Reading the interface of a helical minibinder

The starting design was a helical minibinder of 79 residues that lay with its first helix against the target, an Immunity protein 35 domain-containing protein from Mycobacteriaceae.

Target sequence: MSVSQELKEWAELAGYSLTTDSIDNPADIFWNQGGEIRFFLREVADGWVNVTCSDRLQPEYFYFAGRTIEIVERFFFGWFGNTMRSNRGMPPLDTPISTEQLAAGYQVAPRQVNGVDRYVLIDPDGAIAAVASGGSISAASDLVPLSIYLHVPPTEIVRSFTNETGEPLFSVLD

Starting binder: MSKAMERAVKIVHFHKHVSGAFELNRFIDVVAAYNLDPEDPEAQRKLKELEEDVKNATGPFAELYRKQLEVLKKAIAAS

Co-folded model of the target and the binder:
């Protein structure tokens, strides 16, 4: 699996290093410099990429899945954007969390995924694009912004999270 | 959901990267319970449990959790 150089560099600004998969560990791993948080990215069936998290070497738990690596990268561009801002003491951005703010044609809906109740992002063609963890509010907080990220280049996401004002995608949370 | 509660969710979500094992969803579960029914004893029980966990929190993020709890409690009171 080939994580882009752009995401790798963005992650570094948020304090995360990327270790690429090996014979001994077939996952790409984002890990913070303290080593207490690890994200494991694994390609699975049909091009899907699963993301799990381990805190302080505890067992991995499901975090996110995207239909393609590009969808997972967009999730991480936002995730590391918030992390970088928080680390620098910058104000949070007013990112949308309501399903009324989804990009046109997208939906958030409950689905059973591998026997577990999850919330998914459904694209305008009716296909599942991503799977979130958590309940409806937490899942929407991840999936609504993702619907926006899927229609812009990563450089625009980087620009918004780097700008104090959050422009062009967002504004600062009052 | 009230504007105050939405703001609380956005603040908690913004700091999601620091809370892995602190159960990132603990704050959001309280929001969900109050949003469903603020008079439900279950909502009040969840808030009380969260207050105790935040009170006992240690480490570099303990003060952040206290600030998040204060934002949440203000949002509940304003709703």
């Amino acid at each position: 699996m080939s994580v882009s150089q752009e995401l790798k560099e963005w992650a570094e600004l948020a304090g995360y290093s990327l270790t690429t998969d090996s014979i001994d560990n077939p996952a790409d791993i984002f890990w913070n410099q303290g080593g207490e948080i690890r994200f494991f990215l694994r390609e699975v069936a049909d091009g899907w990429v699963n993301v799990t998290c381990s805190d302080r070497l505890q067992p991995e738990y499901f975090y996110f899945a995207g239909r393609t690596i590009e969808i997972v990268e967009r999730f991480f561009f936002g995730w590391f954007g918030n992390t970088m801002r928080s680390n620098r003491g910058m104000p949070p951005l007013d990112t949308p969390i309501s399903t009324e703010q989804l990009a046109a044609g997208y939906q958030v809906a409950p689905r059973q995924v591998n026997g577990v109740d999850r919330y998914v992002l459904i694209d305008p063609d009716g296909a599942i694009a991503a799977v979130a963890s958590g309940g409806s509010i937490s899942a929407a907080s991840d999936l609504v912004p993702l619907s926006i990220y899927l229609h812009v280049p990563p450089t625009e996401i980087v620009r918004s999270f780097t700008n104090e004002t959050g422009e062009p995608l967002f504004s600062v949370l009052d | 959901m009230s504007k105050a509660m939405e703001r609380a969710v956005k603040i908690v979500h913004f700091h999601k990267h620091v809370s892995g094992a602190f159960e990132l969803n603990r704050f959001i579960d309280v929001v969900a319970a109050y949003n469903l029914d603020p008079e439900d004893p279950e909502a009040q029980r969840k808030l009380k449990e969260l207050e105790e966990d935040v009170k006992n929190a240690t480490g570099p993020f303990a003060e952040l959790y206290r600030k998040q709890l204060e934002v949440l409690k203000k949002a509940i009171a304003a709703s």

All structures here were modelled rather than measured, so every effect on binding is a prediction.

Early in the binder's first helix, Glu6, Arg7, Val9 and Lys10 covered a patch around target Ile97 and Leu173, with Lys10 forming a salt bridge to target Asp94. Further along, His13 through His17 met a more polar surface that included target Asn82, Ser86 and Asp142. From the binder's second helix, Ile28 rested on target Ile137. Each round mutated the parent sequence, meaning the best binder up to then, and was judged against it.

The first round made Lys10→His/His17→Leu. Lys10 had paired with target Asp94, while His17 had touched target Trp79 and Thr83 and hydrogen-bonded to Ser86. The variant scored below the parent sequence and was dropped. In a shifted pose, His10 bonded to the target backbone at Leu93 and Thr95, and Leu17 lay against target Trp79 and Asn82. These contacts probably did not repay the lost charge pair and polar ring.

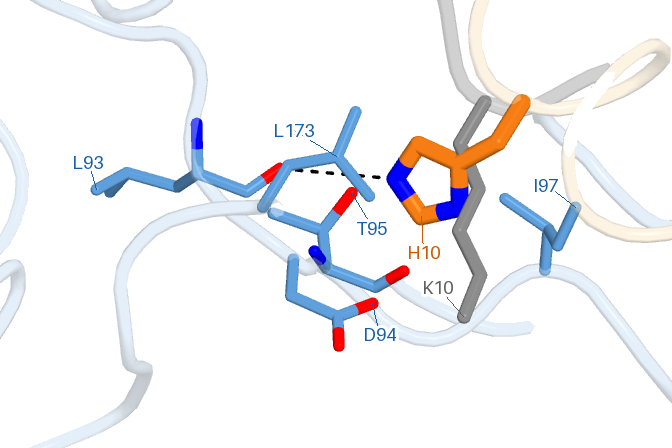
Lys10→His near target Asp94, Thr95 and Ile97, with the old side chain gray, the new one orange and target residues blue. Here and below, any dashes link polar atoms that lie close in one sampled model; some don't hold up in repeat predictions, and the text doesn't count them.

Next came His15→Asn/Asn25→Arg. His15 had hydrogen-bonded to target Ser86, and Asn25 had grazed target Ser138. Predicted binding was about unchanged, and the parent sequence stayed. Neither new residue held a lasting contact, suggesting that the His15 bond was dispensable.

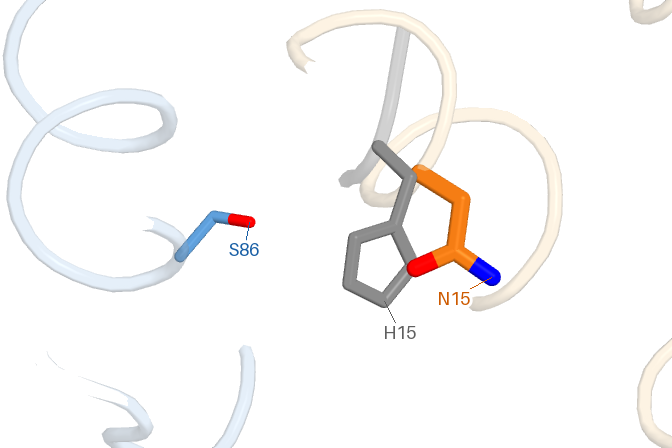
His15→Asn beside target Ser86.

Phe22→Val/Gln68→Met changed residues in the second and fourth helices, neither in stable contact with the target. The modelled interaction got stronger, and both mutations were carried forward. Val22 settled against target Tyr61 and Tyr63, while Met68 stayed off the interface. A compact hydrophobic group may fit those rings better than phenylalanine, although the two mutations were not separated.

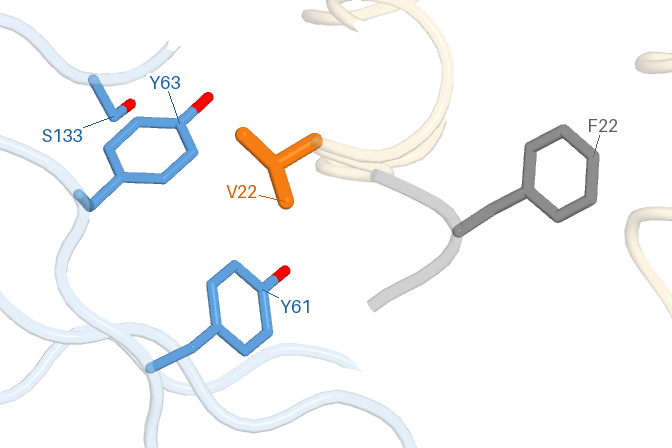
Phe22→Val near target Tyr61 and Tyr63, with the old binder laid onto the new pose.

In His13→Asn/Phe14→Tyr, the histidine had rested on target Ser141 and Asp142, and the phenylalanine on target Asn82, Arg85, Ser86 and Pro92. The variant scored about level with the parent sequence and was not kept. Asn13 hydrogen-bonded to target Ser141 and Tyr14 added bonds to the target backbone, but Lys16 lost its salt bridge to target Asp142. Gains and losses may have cancelled.

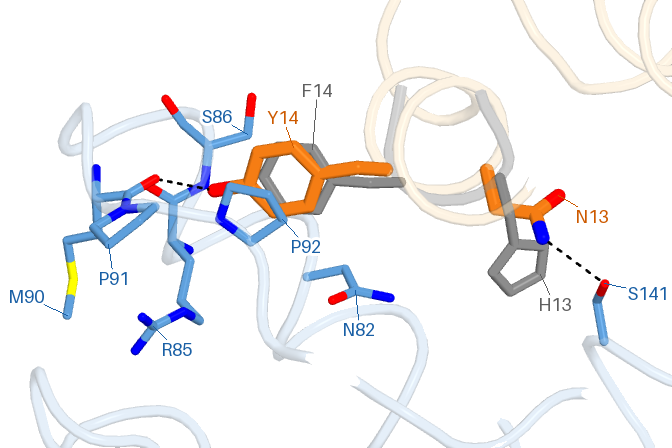
His13→Asn/Phe14→Tyr among target Arg85, Ser86, Met90 and Ser141.

Phe14→Ile/Gly20→Asn/Asn25→His replaced the same ring, a loop glycine whose backbone bonded to target Tyr61, and an asparagine lying against target Ser138. It was predicted to impair binding severely and was discarded. Ile14 kept only target Asn82 and Pro92, the loop's bond vanished, and His25 held no contact. A branched side chain may cover this surface less well than a ring, and the loop may need glycine's flexibility.

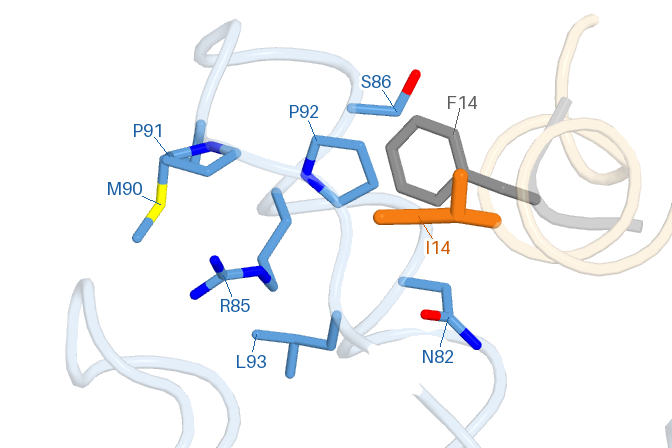
Phe14→Ile with target Asn82, Arg85, Ser86 and Pro92.

The next round made Lys10→Gln/Lys16→His/His17→Tyr. The lysines had paired with target Asp94 and Asp142 respectively, and His17 had leaned on target Trp79. This variant underperformed in silico and was set aside. Gln10 bonded to the backbone of target Thr95, His16 disengaged, and Tyr17 touched target Trp79 and Thr83. Removing positive charge opposite the aspartates was a plausible cost.

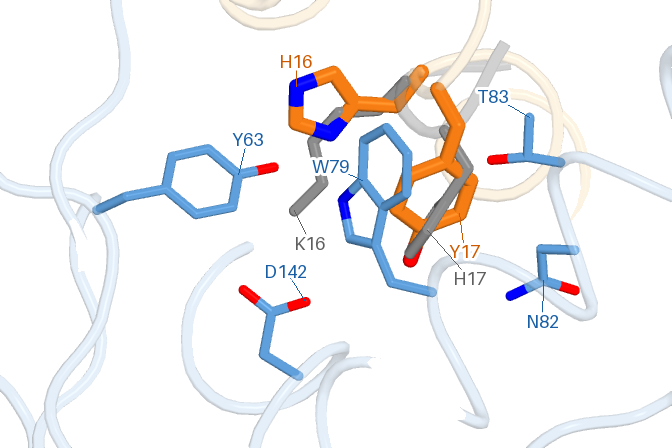
Lys16→His/His17→Tyr near target Trp79, Thr83 and Asp142.

His17→Arg/Ile28→Ser/Asp29→Glu involved both interface helices. His17 had touched target Trp79, and Ile28 target Ile137 and Ser138. Asp29 had hydrogen-bonded to the target backbone at Gly135, Ile137 and Ser138. The modelled interaction got much weaker, so the parent sequence stood. Arg17 bonded to target Ser86 and Asn87, but Ser28 scarcely reached the target and Glu29 lost the whole network. Aspartate seemed to cap the start of a target helix, a job for which glutamate may be too long.

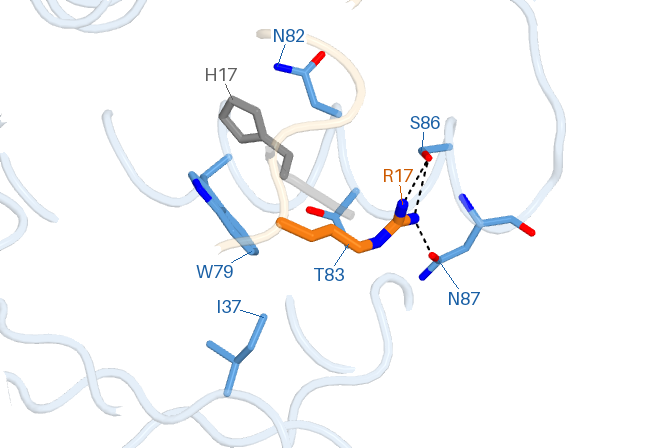
His17→Arg with target Trp79, Ser86 and Asn87.

Phe14→Ile/Lys16→Leu exchanged the ring lying near target Arg85 and the lysine paired with target Asp142. It scored below the parent sequence and went no further. Ile14 again touched just target Asn82 and Pro92, and Leu16 found no partner. Loss of the ring, the charge or both could have been responsible.

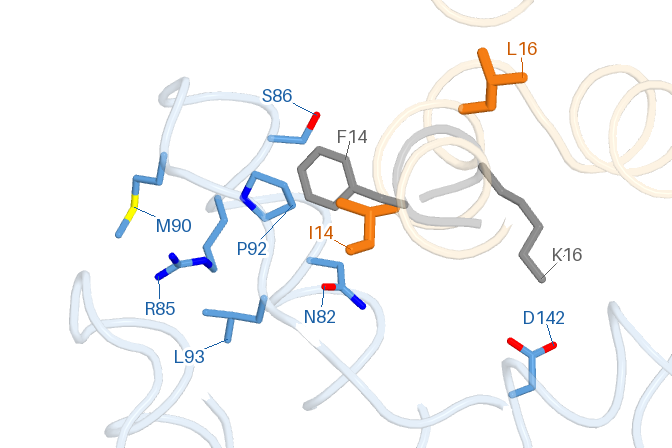
Phe14→Ile/Lys16→Leu near target Asn82, Pro92 and Asp142.

Before Val18→Ala/Val22→Gln, Val18 had no persistent contact and Val22 sat on target Tyr61 and Tyr63. The modelled interaction stayed about the same, and neither mutation was adopted. Ala18 brushed target Thr83 and Ser86, while Gln22 still lay on both tyrosines. Position 22 apparently tolerated a polar group that preserved this packing.

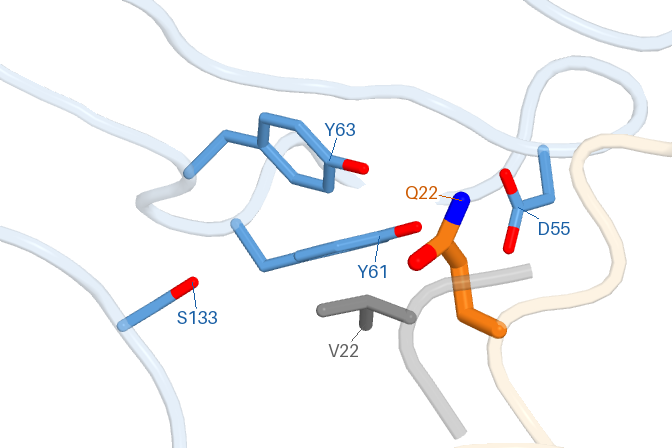
Val22→Gln beside target Tyr61 and Tyr63.

Arg7→Gln/Lys10→Glu/Ser19→Glu followed. Arg7 had engaged target Leu173 and Asp174, Lys10 had paired with target Asp94, and Ser19 had skimmed target Ile37. The variant scored far below the parent sequence and was dropped. It could not be placed reliably on the target, so no new contacts could be read. Repulsion between a more negative helix and the target's aspartates was a reasonable guess.

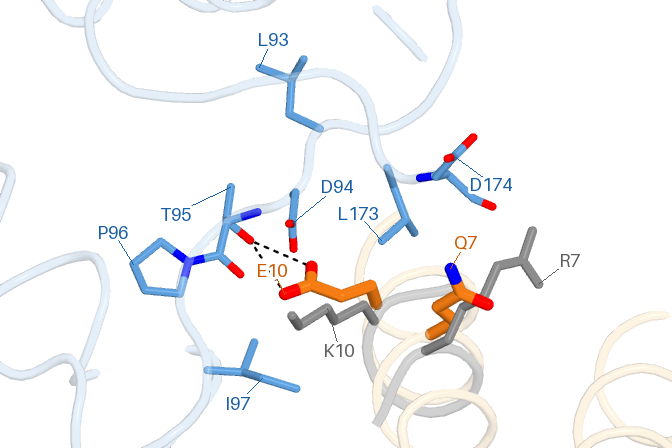
Arg7→Gln/Lys10→Glu with target Asp94, Leu173 and Asp174.

His13→Tyr/Val22→Leu enlarged the residue on target Ser141 and Asp142 and the one on target Tyr61 and Tyr63. The pair was predicted to impair binding and was not retained. Tyr13 kept its neighbours and hydrogen-bonded to both, whereas Leu22 left the tyrosines. That lost packing may have mattered, since phenylalanine had also failed to settle there.

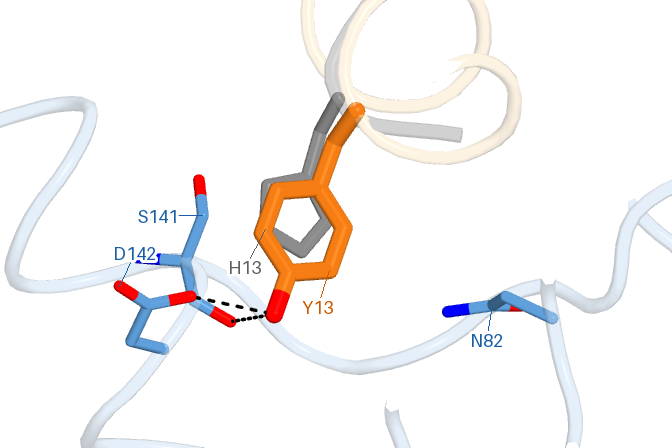
His13→Tyr beside target Ser141 and Asp142.

In His13→Thr/Gly20→Leu/Ala32→Leu, His13 had contacted target Ser141 and Asp142, Gly20 had bonded to target Tyr61, and Ala32 had just reached target Ile137. The design underperformed heavily in silico and was discarded. Leu20 found target Ile37 and Trp79 and Leu32 pressed on target Ile137, but Thr13 nearly lost contact. The added hydrophobic packing apparently could not replace what histidine and glycine had supplied.

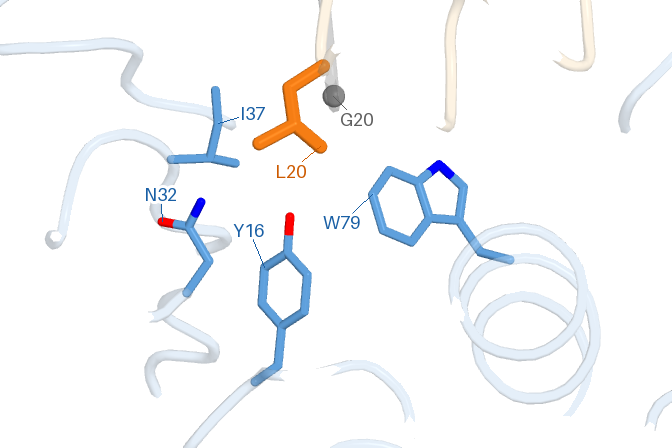
Gly20→Leu near target Ile37 and Trp79.

Lys10→Met/Asn25→Leu put nonpolar groups in place of the partners of target Asp94 and Ser138. The modelled interaction became far weaker, leaving the parent sequence in place. Met10 still lay along target Ile97 and Leu173 but formed no salt bridge, and Leu25 hardly met target Ser138. This suggested that position 10 needed charge as well as length, though Leu25 may have shared the blame.

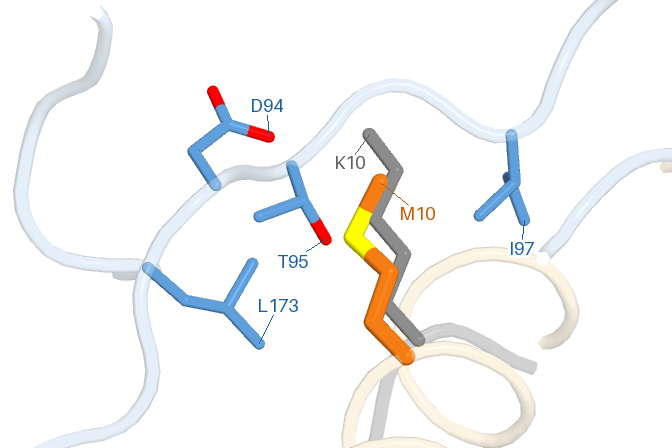
Lys10→Met with target Asp94, Ile97 and Leu173.

Phe14→Tyr/Ala21→Asn/Asn25→Asp came next. Phe14 had covered target Asn82, Arg85, Ser86 and Pro92, Ala21 in the loop had grazed target Asp55, and Asn25 had touched target Ser138. The variant outperformed the parent sequence in silico and replaced it. Tyr14 touched only target Asn82 and Pro92, Asn21 was free, and Asp25 hydrogen-bonded to target Ser138. His13 and His17 gained bonds to target Asp142, and His17 also to target Asn82, while Lys16 lost its salt bridge. The rearranged polar network may explain the gain, but no single mutation could be credited.

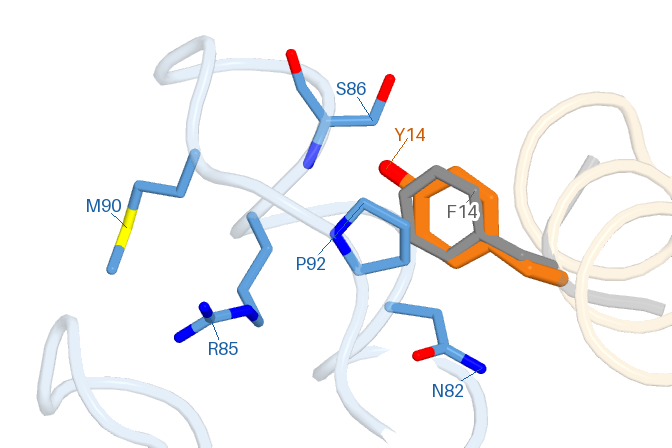
Phe14→Tyr among target Asn82, Arg85, Ser86 and Pro92.

Tyr14→Phe/Met68→Gln restored two starting residues. Tyr14 had rested on target Asn82 and Pro92, and Met68 had been off the interface. The reversion scored below the parent sequence and was rejected. Phe14 regained target Arg85 and Ser86 and Gln68 touched nothing on the target, so the contacts did not explain the decline.

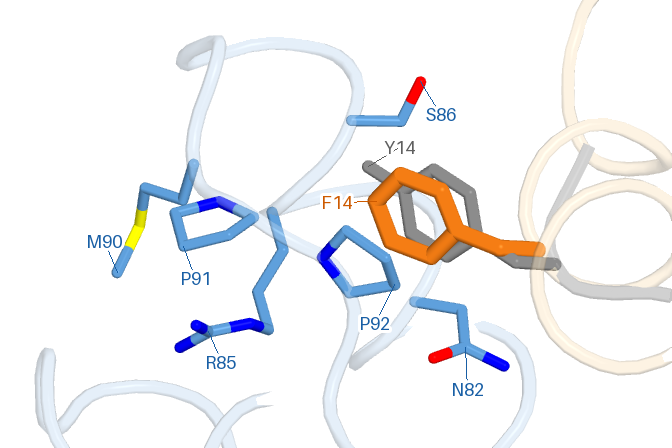
Tyr14→Phe with target Asn82, Arg85, Ser86 and Pro92.

His13→Leu/Ile28→Phe altered the histidine bonded to target Asp142 and the isoleucine on target Ile137 and Ser138. It was predicted to impair binding greatly and was dropped. Leu13 still touched target Ser141 and Phe28 kept the same neighbours, but the bond from position 13 disappeared, as did those from His17 to target Asn82 and Asp142. Disruption of that network was a likely cause.

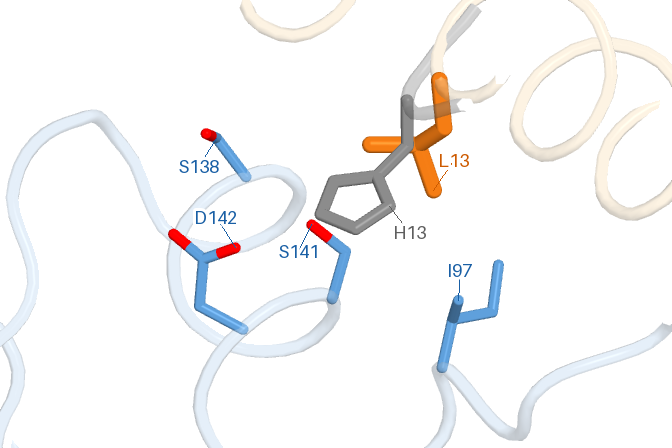
His13→Leu near target Ser141 and Asp142.

Before Lys16→Ala/Ala32→Ser/Pro60→Ala, Lys16 had only brushed target Tyr63 and Asp142, Ala32 had rested on target Ile137, and Pro60, in a loop, had grazed target Arg56. The variant scored far below the parent sequence and was not kept. Ser32 eased away from target Ile137, and neither new alanine held a contact. Such small changes hardly accounted for so large a drop, although losing proline may have loosened the binder's own fold.

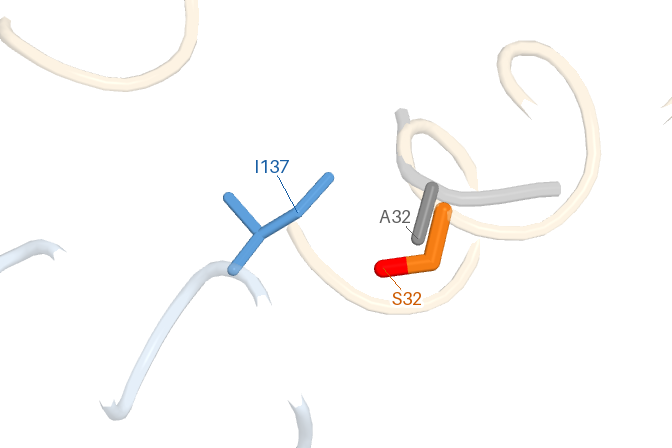
Ala32→Ser beside target Ile137.

Arg45→Lys/Lys46→Glu changed third-helix residues that had no lasting contact with the target. The pair was predicted to improve binding and was carried forward. Neither new residue reached the target. Elsewhere, His13 bonded to the backbone of target Ser141, Lys16 engaged target Tyr63 and Trp79, and Asp25 lost its bond to target Ser138. The effect was presumably indirect, perhaps through overall charge or helix packing.

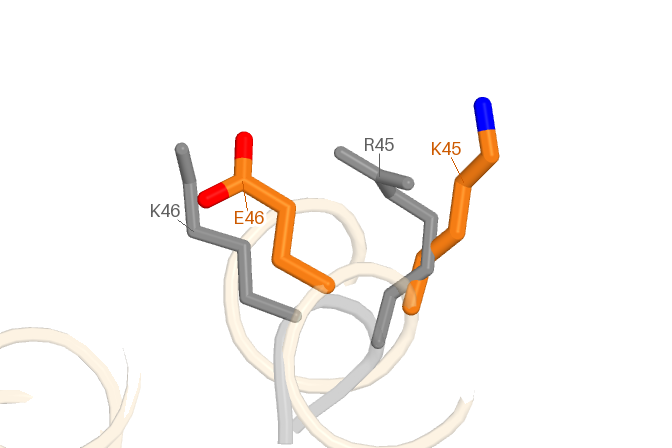
Arg45→Lys/Lys46→Glu with the old binder laid onto the new pose and no target residue close enough to draw.

That design was the best overall. It carried Phe14→Tyr/Ala21→Asn/Phe22→Val/Asn25→Asp/Arg45→Lys/Lys46→Glu/Gln68→Met, scored far above the start, and had a confidently predicted interface.

Final binder: MSKAMERAVKIVHYHKHVSGNVELDRFIDVVAAYNLDPEDPEAQKELKELEEDVKNATGPFAELYRKMLEVLKKAIAAS

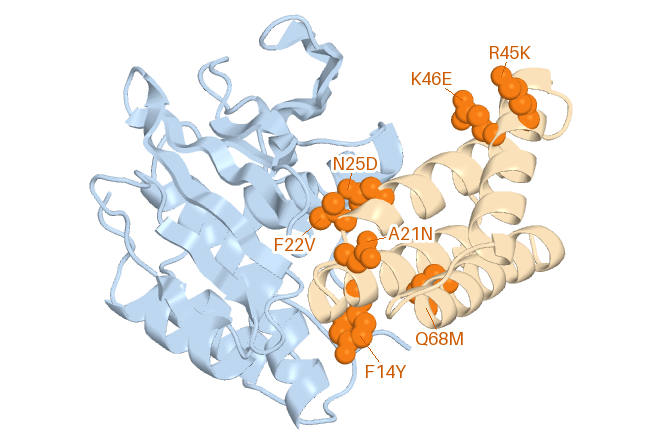
The final complex, with the target pale blue, the binder pale orange and side chains that differ from the start as orange spheres.

On the binder's first helix, the predictions favored a lysine at position 10, lying along target Ile97 and Leu173 and ending at Asp94, with Arg7 reaching target Asp174. They favored histidines at 13 and 17 for the polar surface around target Asn82, Ser141 and Asp142, a lysine at 16, and an aromatic ring at 14, which was tyrosine in the best design. Beyond that helix, they favored glycine at 20, a side chain such as valine at 22 that fits target Tyr61 and Tyr63, Ile28 and Ala32 beside target Ile137, and Asp29 against the target backbone near Ser138.

The changes to avoid were removing or reversing the charge at 10, putting hydrophobic groups in place of the histidines, and exchanging the ring at 14 for isoleucine. Because the mutations came in groups, these preferences remained inferences, and extra contacts alone did not ensure stronger predicted binding.